The target was a CHAD domain-containing protein from a Betaproteobacteria bacterium.

Target sequence: MTPRERADRAKLILDDPVFAHAFADIREQLVAKLEMCPVGDVEAQHDLTLTLQLLKQLRTQLARYCEEIVLDNAKARQESWLRRAKQSLTT

Starting binder sequence: SNEKLEIILVLIDAFQVLAETLKKSKKGGGMSKKSKKLADNFIDALDEAVEAVDEAEGDEESEKKIERLYKKALSAFMKILLFLINN

Structure prediction before any mutation:
């Protein structure tokens, strides 16, 4: 899979309203559980916060795939500009 | 099916990042016994899916194996979430 294909598929997942709804619903339910968690239940608090971090990490990683193609495009534009500048000096 | 496989491959890649976080959290302590077991099931299922991707020959049989093992890994991840939501 090319970086462009990965970025395109990551964008499809992030823009999918079914994914967005499920993500928000699961997140809201985990937050509600954490809000009701007794302060002394360290193990439950750890499990809940870890799992909320995993959900955020899933979304963040998909967004990172999309950003990698943006950075590559910026590199390509910079290299194209430098190539044209070089050609004007030699022509 | 090519689009479907590409989406599956992206999700397997993202799940590998989550698996590394879970491995570090297991070493650090603080996870419940049940959550550790569910995390192990996810890590093991994901390792099988990754191995199938590495061994794939681009044929239909390889694609079906990847899809099956991805669904197993996804189900294992959902069990972590559902355990915490329901308990």
């Amino acid at each position: 899979m090319t970086p462009r294909e990965r970025a395109d598929r990551a964008k499809l997942i992030l823009d999918d309203p079914v994914f967005a709804h499920a993500f928000a619903d699961i997140r809201e339910q985990l937050v509600a559980k954490l809000e009701m968690c007794p302060v002394g239940d360290v193990e439950a608090q750890h499990d809940l916060t870890l799992t909320l971090q995993l959900l955020k990490q899933l979304r963040t990683q998909l967004a990172r795939y999309c950003e990698e193609i943006v950075l590559d495009n910026a590199k390509a534009r910079q290299e194209s500009w430098l190539r044209r500048a070089k050609q004007s000096l030699t022509t | 099916s090519n689009e479907k496989l590409e989406i599956i491959l992206v999700l397997i890649d993202a799940f590998q990042v989550l698996a590394e976080t879970l491995k570090k959290s297991k070493k650090g302590g603080g996870m419940s016994k049940k959550s550790k077991k569910l995390a192990d099931n996810f890590i093991d299922a994901l390792d099988e899916a990754v191995e199938a991707v590495d061994e794939a020959e681009g044929d239909e049989e390889s694609e079906k194996k990847i899809e099956r093992l991805y669904k197993k890994a996804l189900s294992a991840f959902m069990k972590i979430l559902l355990f915490l939501i329901n308990n």

All structures were predicted, and every statement about binding was derived from those models rather than measured.

The first variant, M31->L in a binder loop, had much weaker predicted binding than the starting design, which remained the baseline. Leucine lay against target H46 and L50, as methionine had. The contacts therefore did not explain the loss, although a branched side chain may fit there less well than a flexible one.

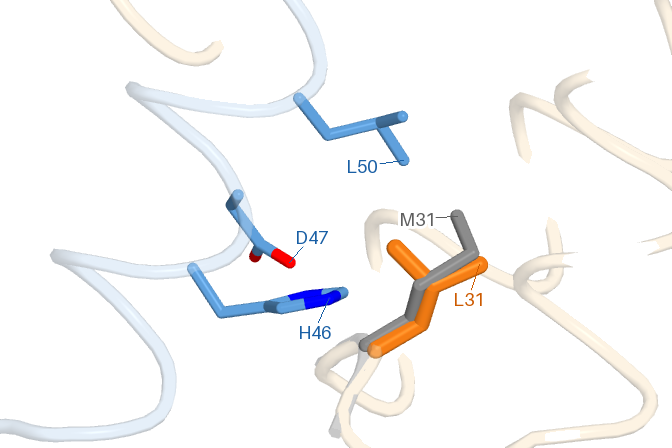
M31->L beside target H46, D47 and L50, with the old side chain in gray, the new one in orange and target residues in blue. Dashes in these pictures mark polar contacts in a single prediction; the description keeps to bonds found in a majority of the models.

With E3->Q/V10->N in helix 1, predicted binding was far weaker. E3 had rested on target R9, and V10 on target M1, R6, A10 and Y65, but the variant could not be placed reliably. A polar amide may be ill suited to the nonpolar contacts of V10, though neither replacement was tested alone.

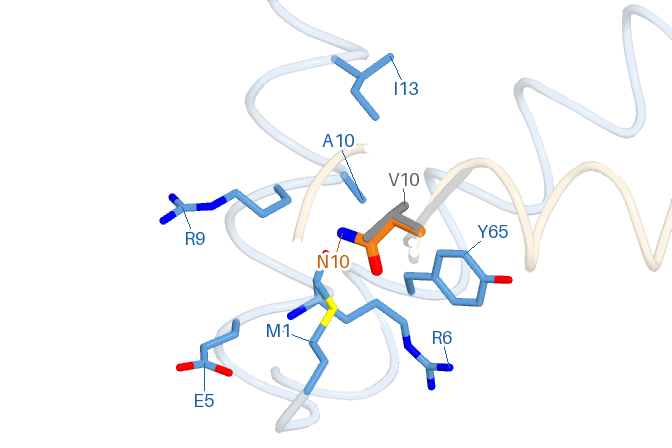
V10->N, overlaid on the earlier pose, near target M1, R6, A10 and Y65.

V10->Y also left predicted binding much weaker. Tyrosine lay against target Q61 and Y65 and hydrogen-bonded to their backbone, but gave up M1, R6 and A10, while binder E6 lost its packing on target M1 and R9. The ring was probably too large for the space valine occupied.

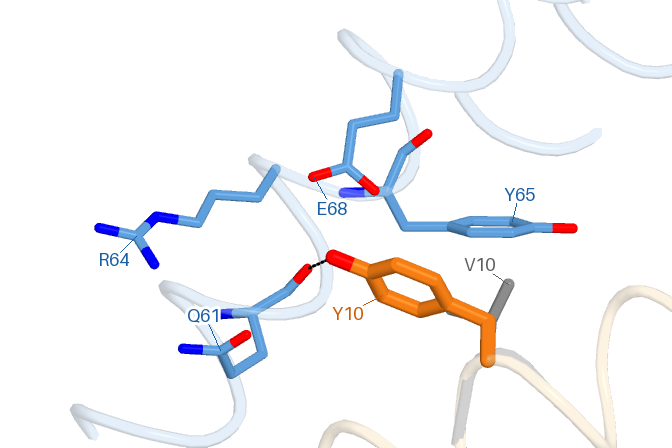
V10->Y near target Q61, R64 and Y65, with the old binder overlaid on the new pose.

Predicted binding was far weaker for L18->H in helix 1. Histidine kept leucine's contacts with target L54, Q57 and L58 and added a hydrogen bond to the L54 backbone. That bond apparently could not compensate for putting a polar ring against a leucine-rich surface.

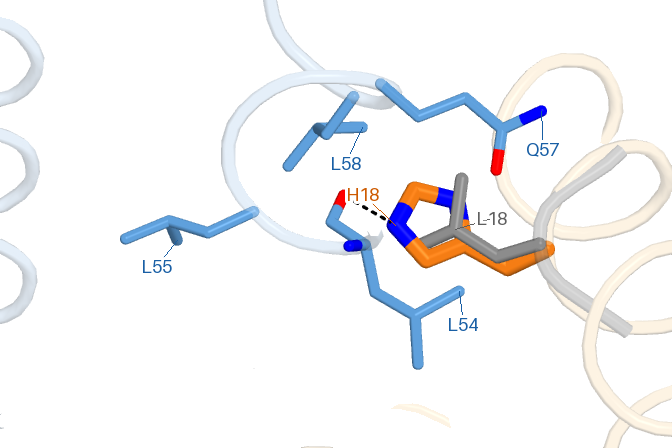
L18->H among target L54, L55, Q57 and L58.

V10->L gave much weaker predicted binding as well. Leucine retained target R6, A10 and Y65 and reached R9 and L62, but both it and binder L9 lost touch with target M1. Together with the tyrosine result, this suggested that size mattered at position 10 and that hydrophobicity alone was insufficient.

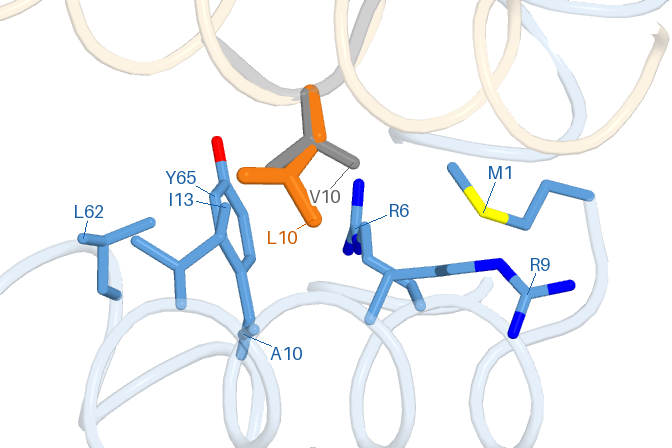
V10->L near target M1, R6, A10, L62 and Y65, with the old binder overlaid on the new pose.

E3->D left predicted binding essentially unchanged and was not retained. Where glutamate had simply leaned on target R9, aspartate formed a salt bridge with it, and binder V10 gained contact with target I13. An ion pair near a helix end, competing with water, may contribute little.

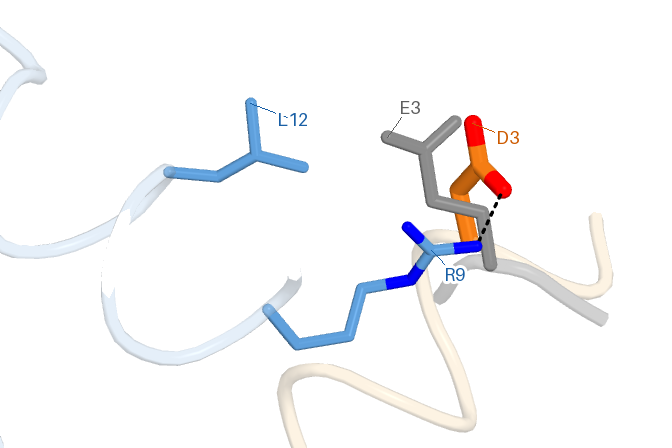
E3->D beside target R9 and L12.

For M31->E, predicted binding was much weaker. The model gave no dependable arrangement of the complex, so new contacts could not be assigned. Methionine had covered target H46 and L50, and a carboxylate would plausibly suit that spot poorly, with acidic target E43 and D47 nearby.

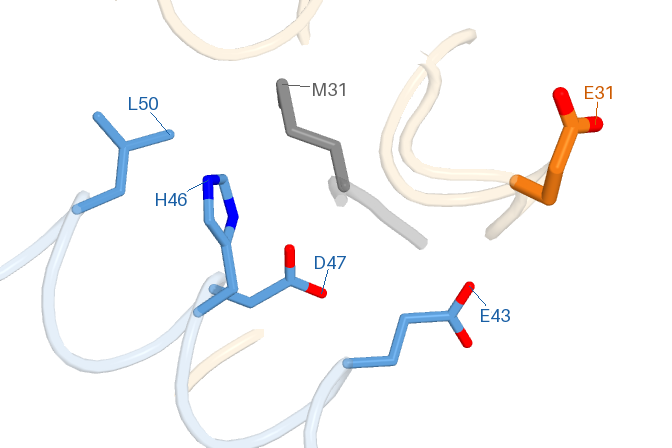
M31->E, overlaid on the earlier pose, near target E43, H46, D47 and L50.

In the same loop, G30->S made predicted binding weaker. Glycine had only grazed target E43, H46 and D47, whereas serine settled against H46. The added contact did not account for the decline, but the loop may need backbone angles that glycine adopts more readily.

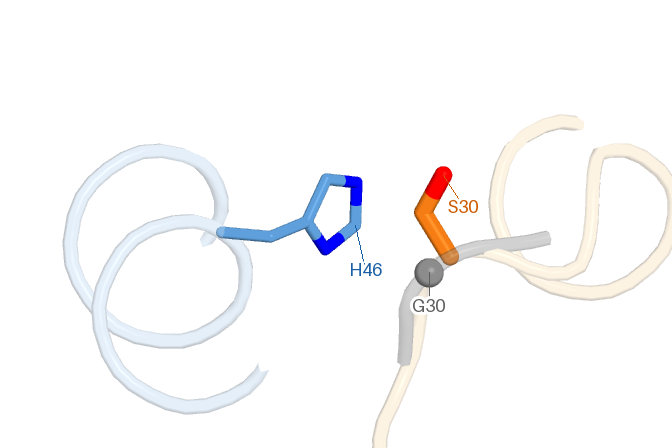
G30->S beside target H46.

A14->V in helix 1 gave stronger predicted binding and became the baseline. Alanine had touched target Q61, with a backbone hydrogen bond to Y65; valine packed against L58, Q61, L62 and Y65. Its extra methyl groups probably filled a hydrophobic gap, outweighing the lost salt bridge between binder D13 and target R6.

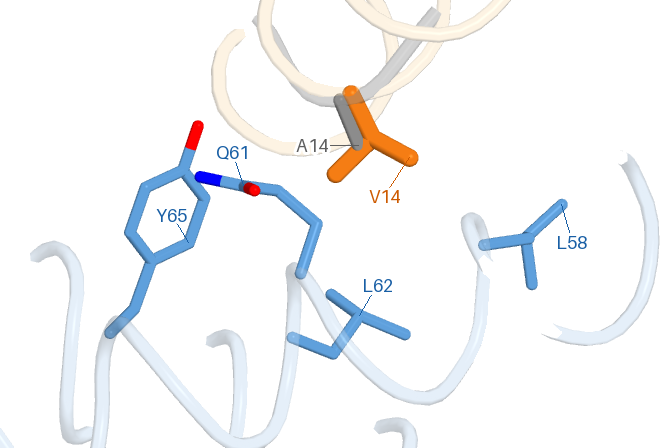
A14->V among target L58, Q61, L62 and Y65.

Predicted binding was weaker than the new baseline with S25->K, further along helix 1. Both serine and lysine rested on target L50, so the contacts offered no clear cause. Lysine brought a charge to this nonpolar neighbor without gaining a salt bridge.

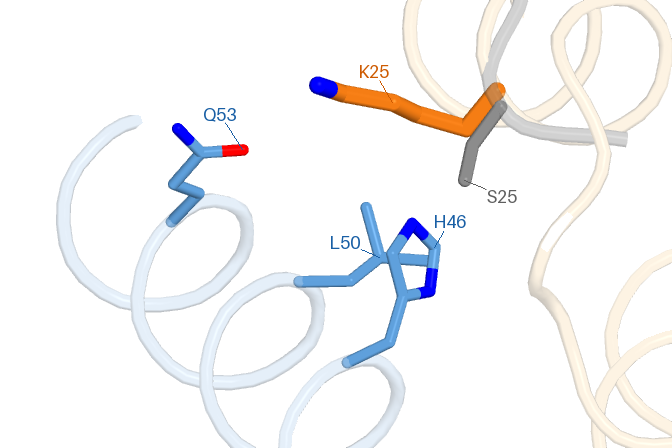
S25->K near target H46, L50 and Q53.

The pair V14->M/F77->M produced far weaker predicted binding. V14 had nestled among target L58, Q61, L62 and Y65, and F77, in helix 3, had only brushed L54 and L58. The variant's placement was uncertain. Methionine might have crowded position 14 or supported the binder's fold less well at 77, and these effects could not be separated.

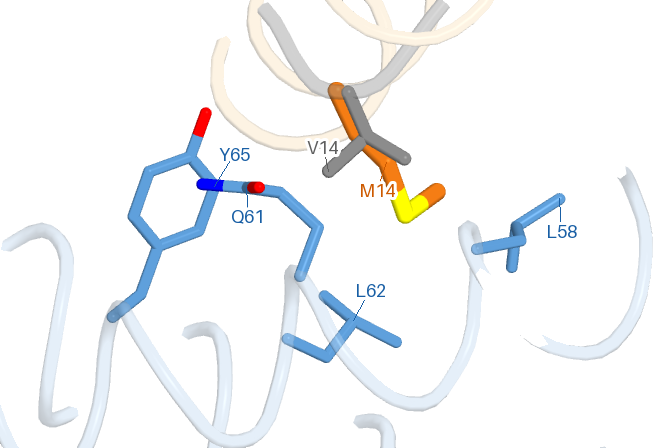
V14->M near target L58, Q61, L62 and Y65.

L18->W resulted in weaker predicted binding, though the drop was smaller than with histidine. Tryptophan stayed on target L54 and L58 and hydrogen-bonded to the L54 backbone, but lost Q57. Elsewhere, binder D13 regained its salt bridge with target R6, and binder S25 hydrogen-bonded to target H46. These gains seemingly did not offset a poorer fit of the bulky ring.

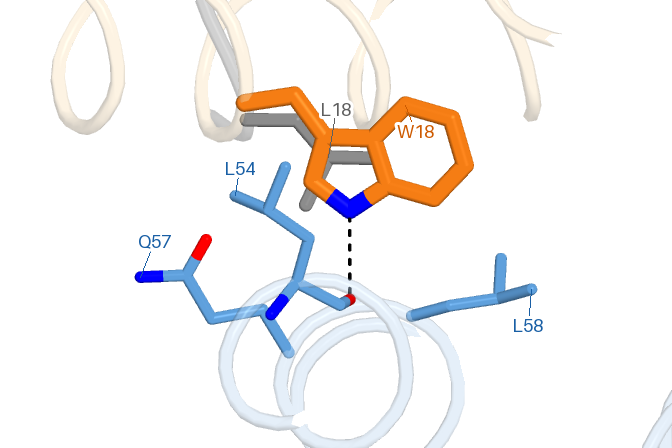
L18->W beside target L54, Q57 and L58.

With E6->D/G28->K, predicted binding was stronger, and both replacements joined V14 in the baseline. D6 preserved the packing on target M1 and R9 and the salt bridge to R9, without glutamate's close approach to the like-charged target E5. Position 28 made no persistent target contact before or after. Reduced repulsion could have helped, as could lysine stabilizing the end of helix 1, but neither replacement was isolated.

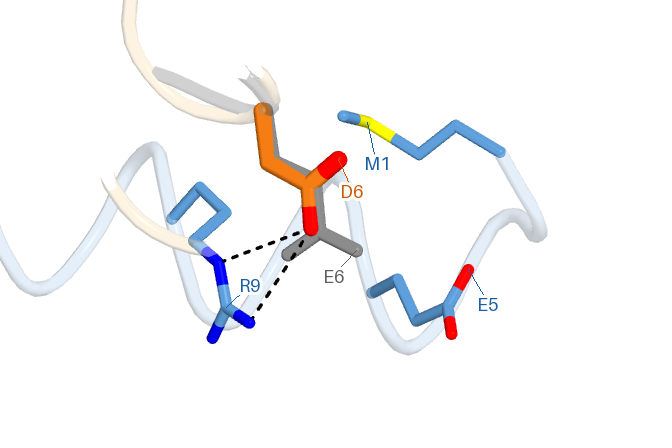
E6->D near target M1, E5 and R9.

The variant L18->Y showed much weaker predicted binding than this baseline. Tyrosine touched only target L54, abandoning Q57 and L58. Like histidine and tryptophan, it offered a flat ring bearing a polar group to a surface that appeared to prefer an aliphatic side chain.

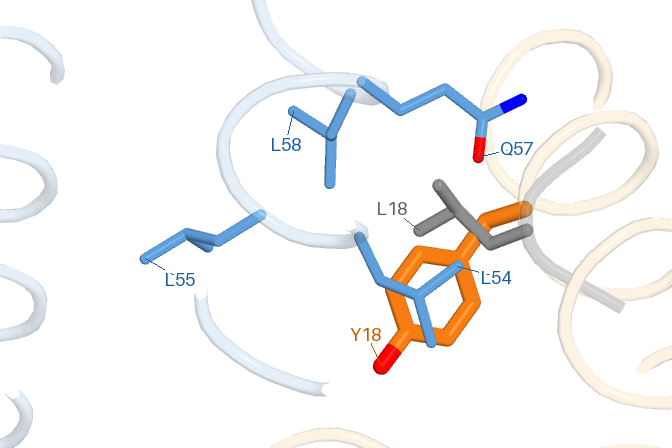
L18->Y near target L54, L55, Q57 and L58.

Predicted binding was stronger with L84->Y in helix 3, which was carried into the baseline. Leucine had contacted target D47, L48 and T51. Tyrosine exchanged T51 for A44, kept the other two and hydrogen-bonded to D47. This partly polar patch probably suited a residue that could both cover nonpolar surface and donate a hydrogen bond to a carboxylate.

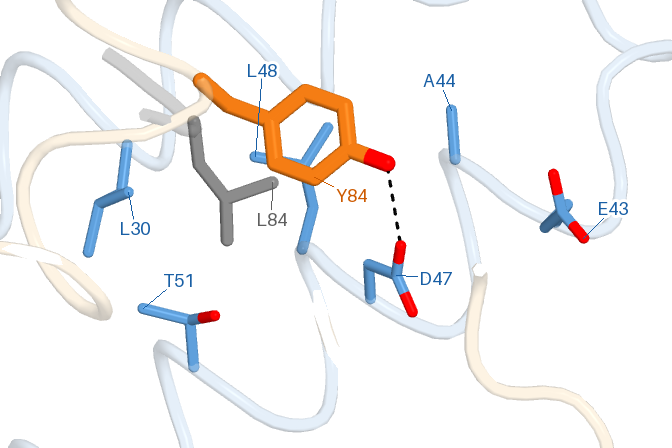
L84->Y near target A44, D47, L48 and T51.

F77->Y made no appreciable difference to predicted binding and was not adopted. Phenylalanine had been at the margin of target L54 and L58, while tyrosine packed on L58 and hydrogen-bonded to the L54 backbone. Binder L18 lost its own contact with L58, so the gain and loss may have cancelled.

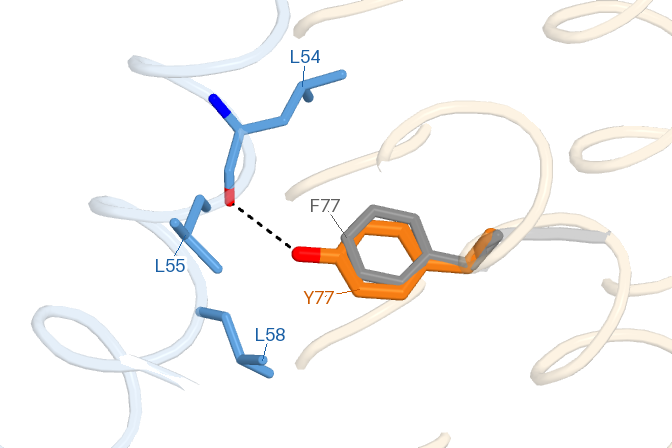
F77->Y near target L54, L55 and L58.

The best design combined E6->D/A14->V/G28->K/L84->Y. Its interface was modelled with confidence, and its predicted binding was much stronger than that of the starting design.

Final binder sequence: SNEKLDIILVLIDVFQVLAETLKKSKKKGGMSKKSKKLADNFIDALDEAVEAVDEAEGDEESEKKIERLYKKALSAFMKILLFYINN

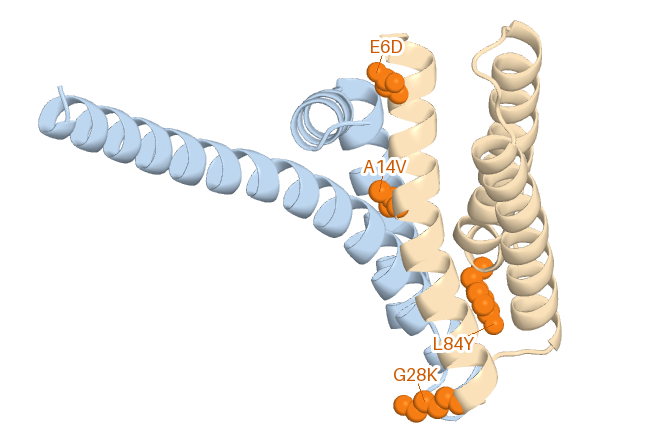
The whole final complex, with the target in pale blue, the binder in pale orange and side chains that differ from the start as orange spheres.

Overall, the predictions favored closely fitted aliphatic residues along binder helix 1: valine at 10 against target M1, R6, A10 and Y65, valine at 14 against L58, Q61, L62 and Y65, and leucine at 18 against L54, Q57 and L58. In the loop they favored G30 and M31 near target H46 and L50, and in helix 3 a tyrosine at 84 that both packed and hydrogen-bonded to target D47. Aspartate at 6, paired with target R9, was favored in combination with K28. Other modelled contacts were never varied, including hydrogen bonds from binder T21 to target Q57 and from binder S32 and S35 to target D47, and the packing of binder L81 and I85 on target I26 and L30, respectively.

The predictions tolerated either acid at binder position 3 and either phenylalanine or tyrosine at 77. They disfavored larger side chains at 10, rings at 18, lysine at 25, serine at 30, and leucine or glutamate at 31. Added hydrogen bonds did not rescue replacements that appeared to disturb the hydrophobic fit.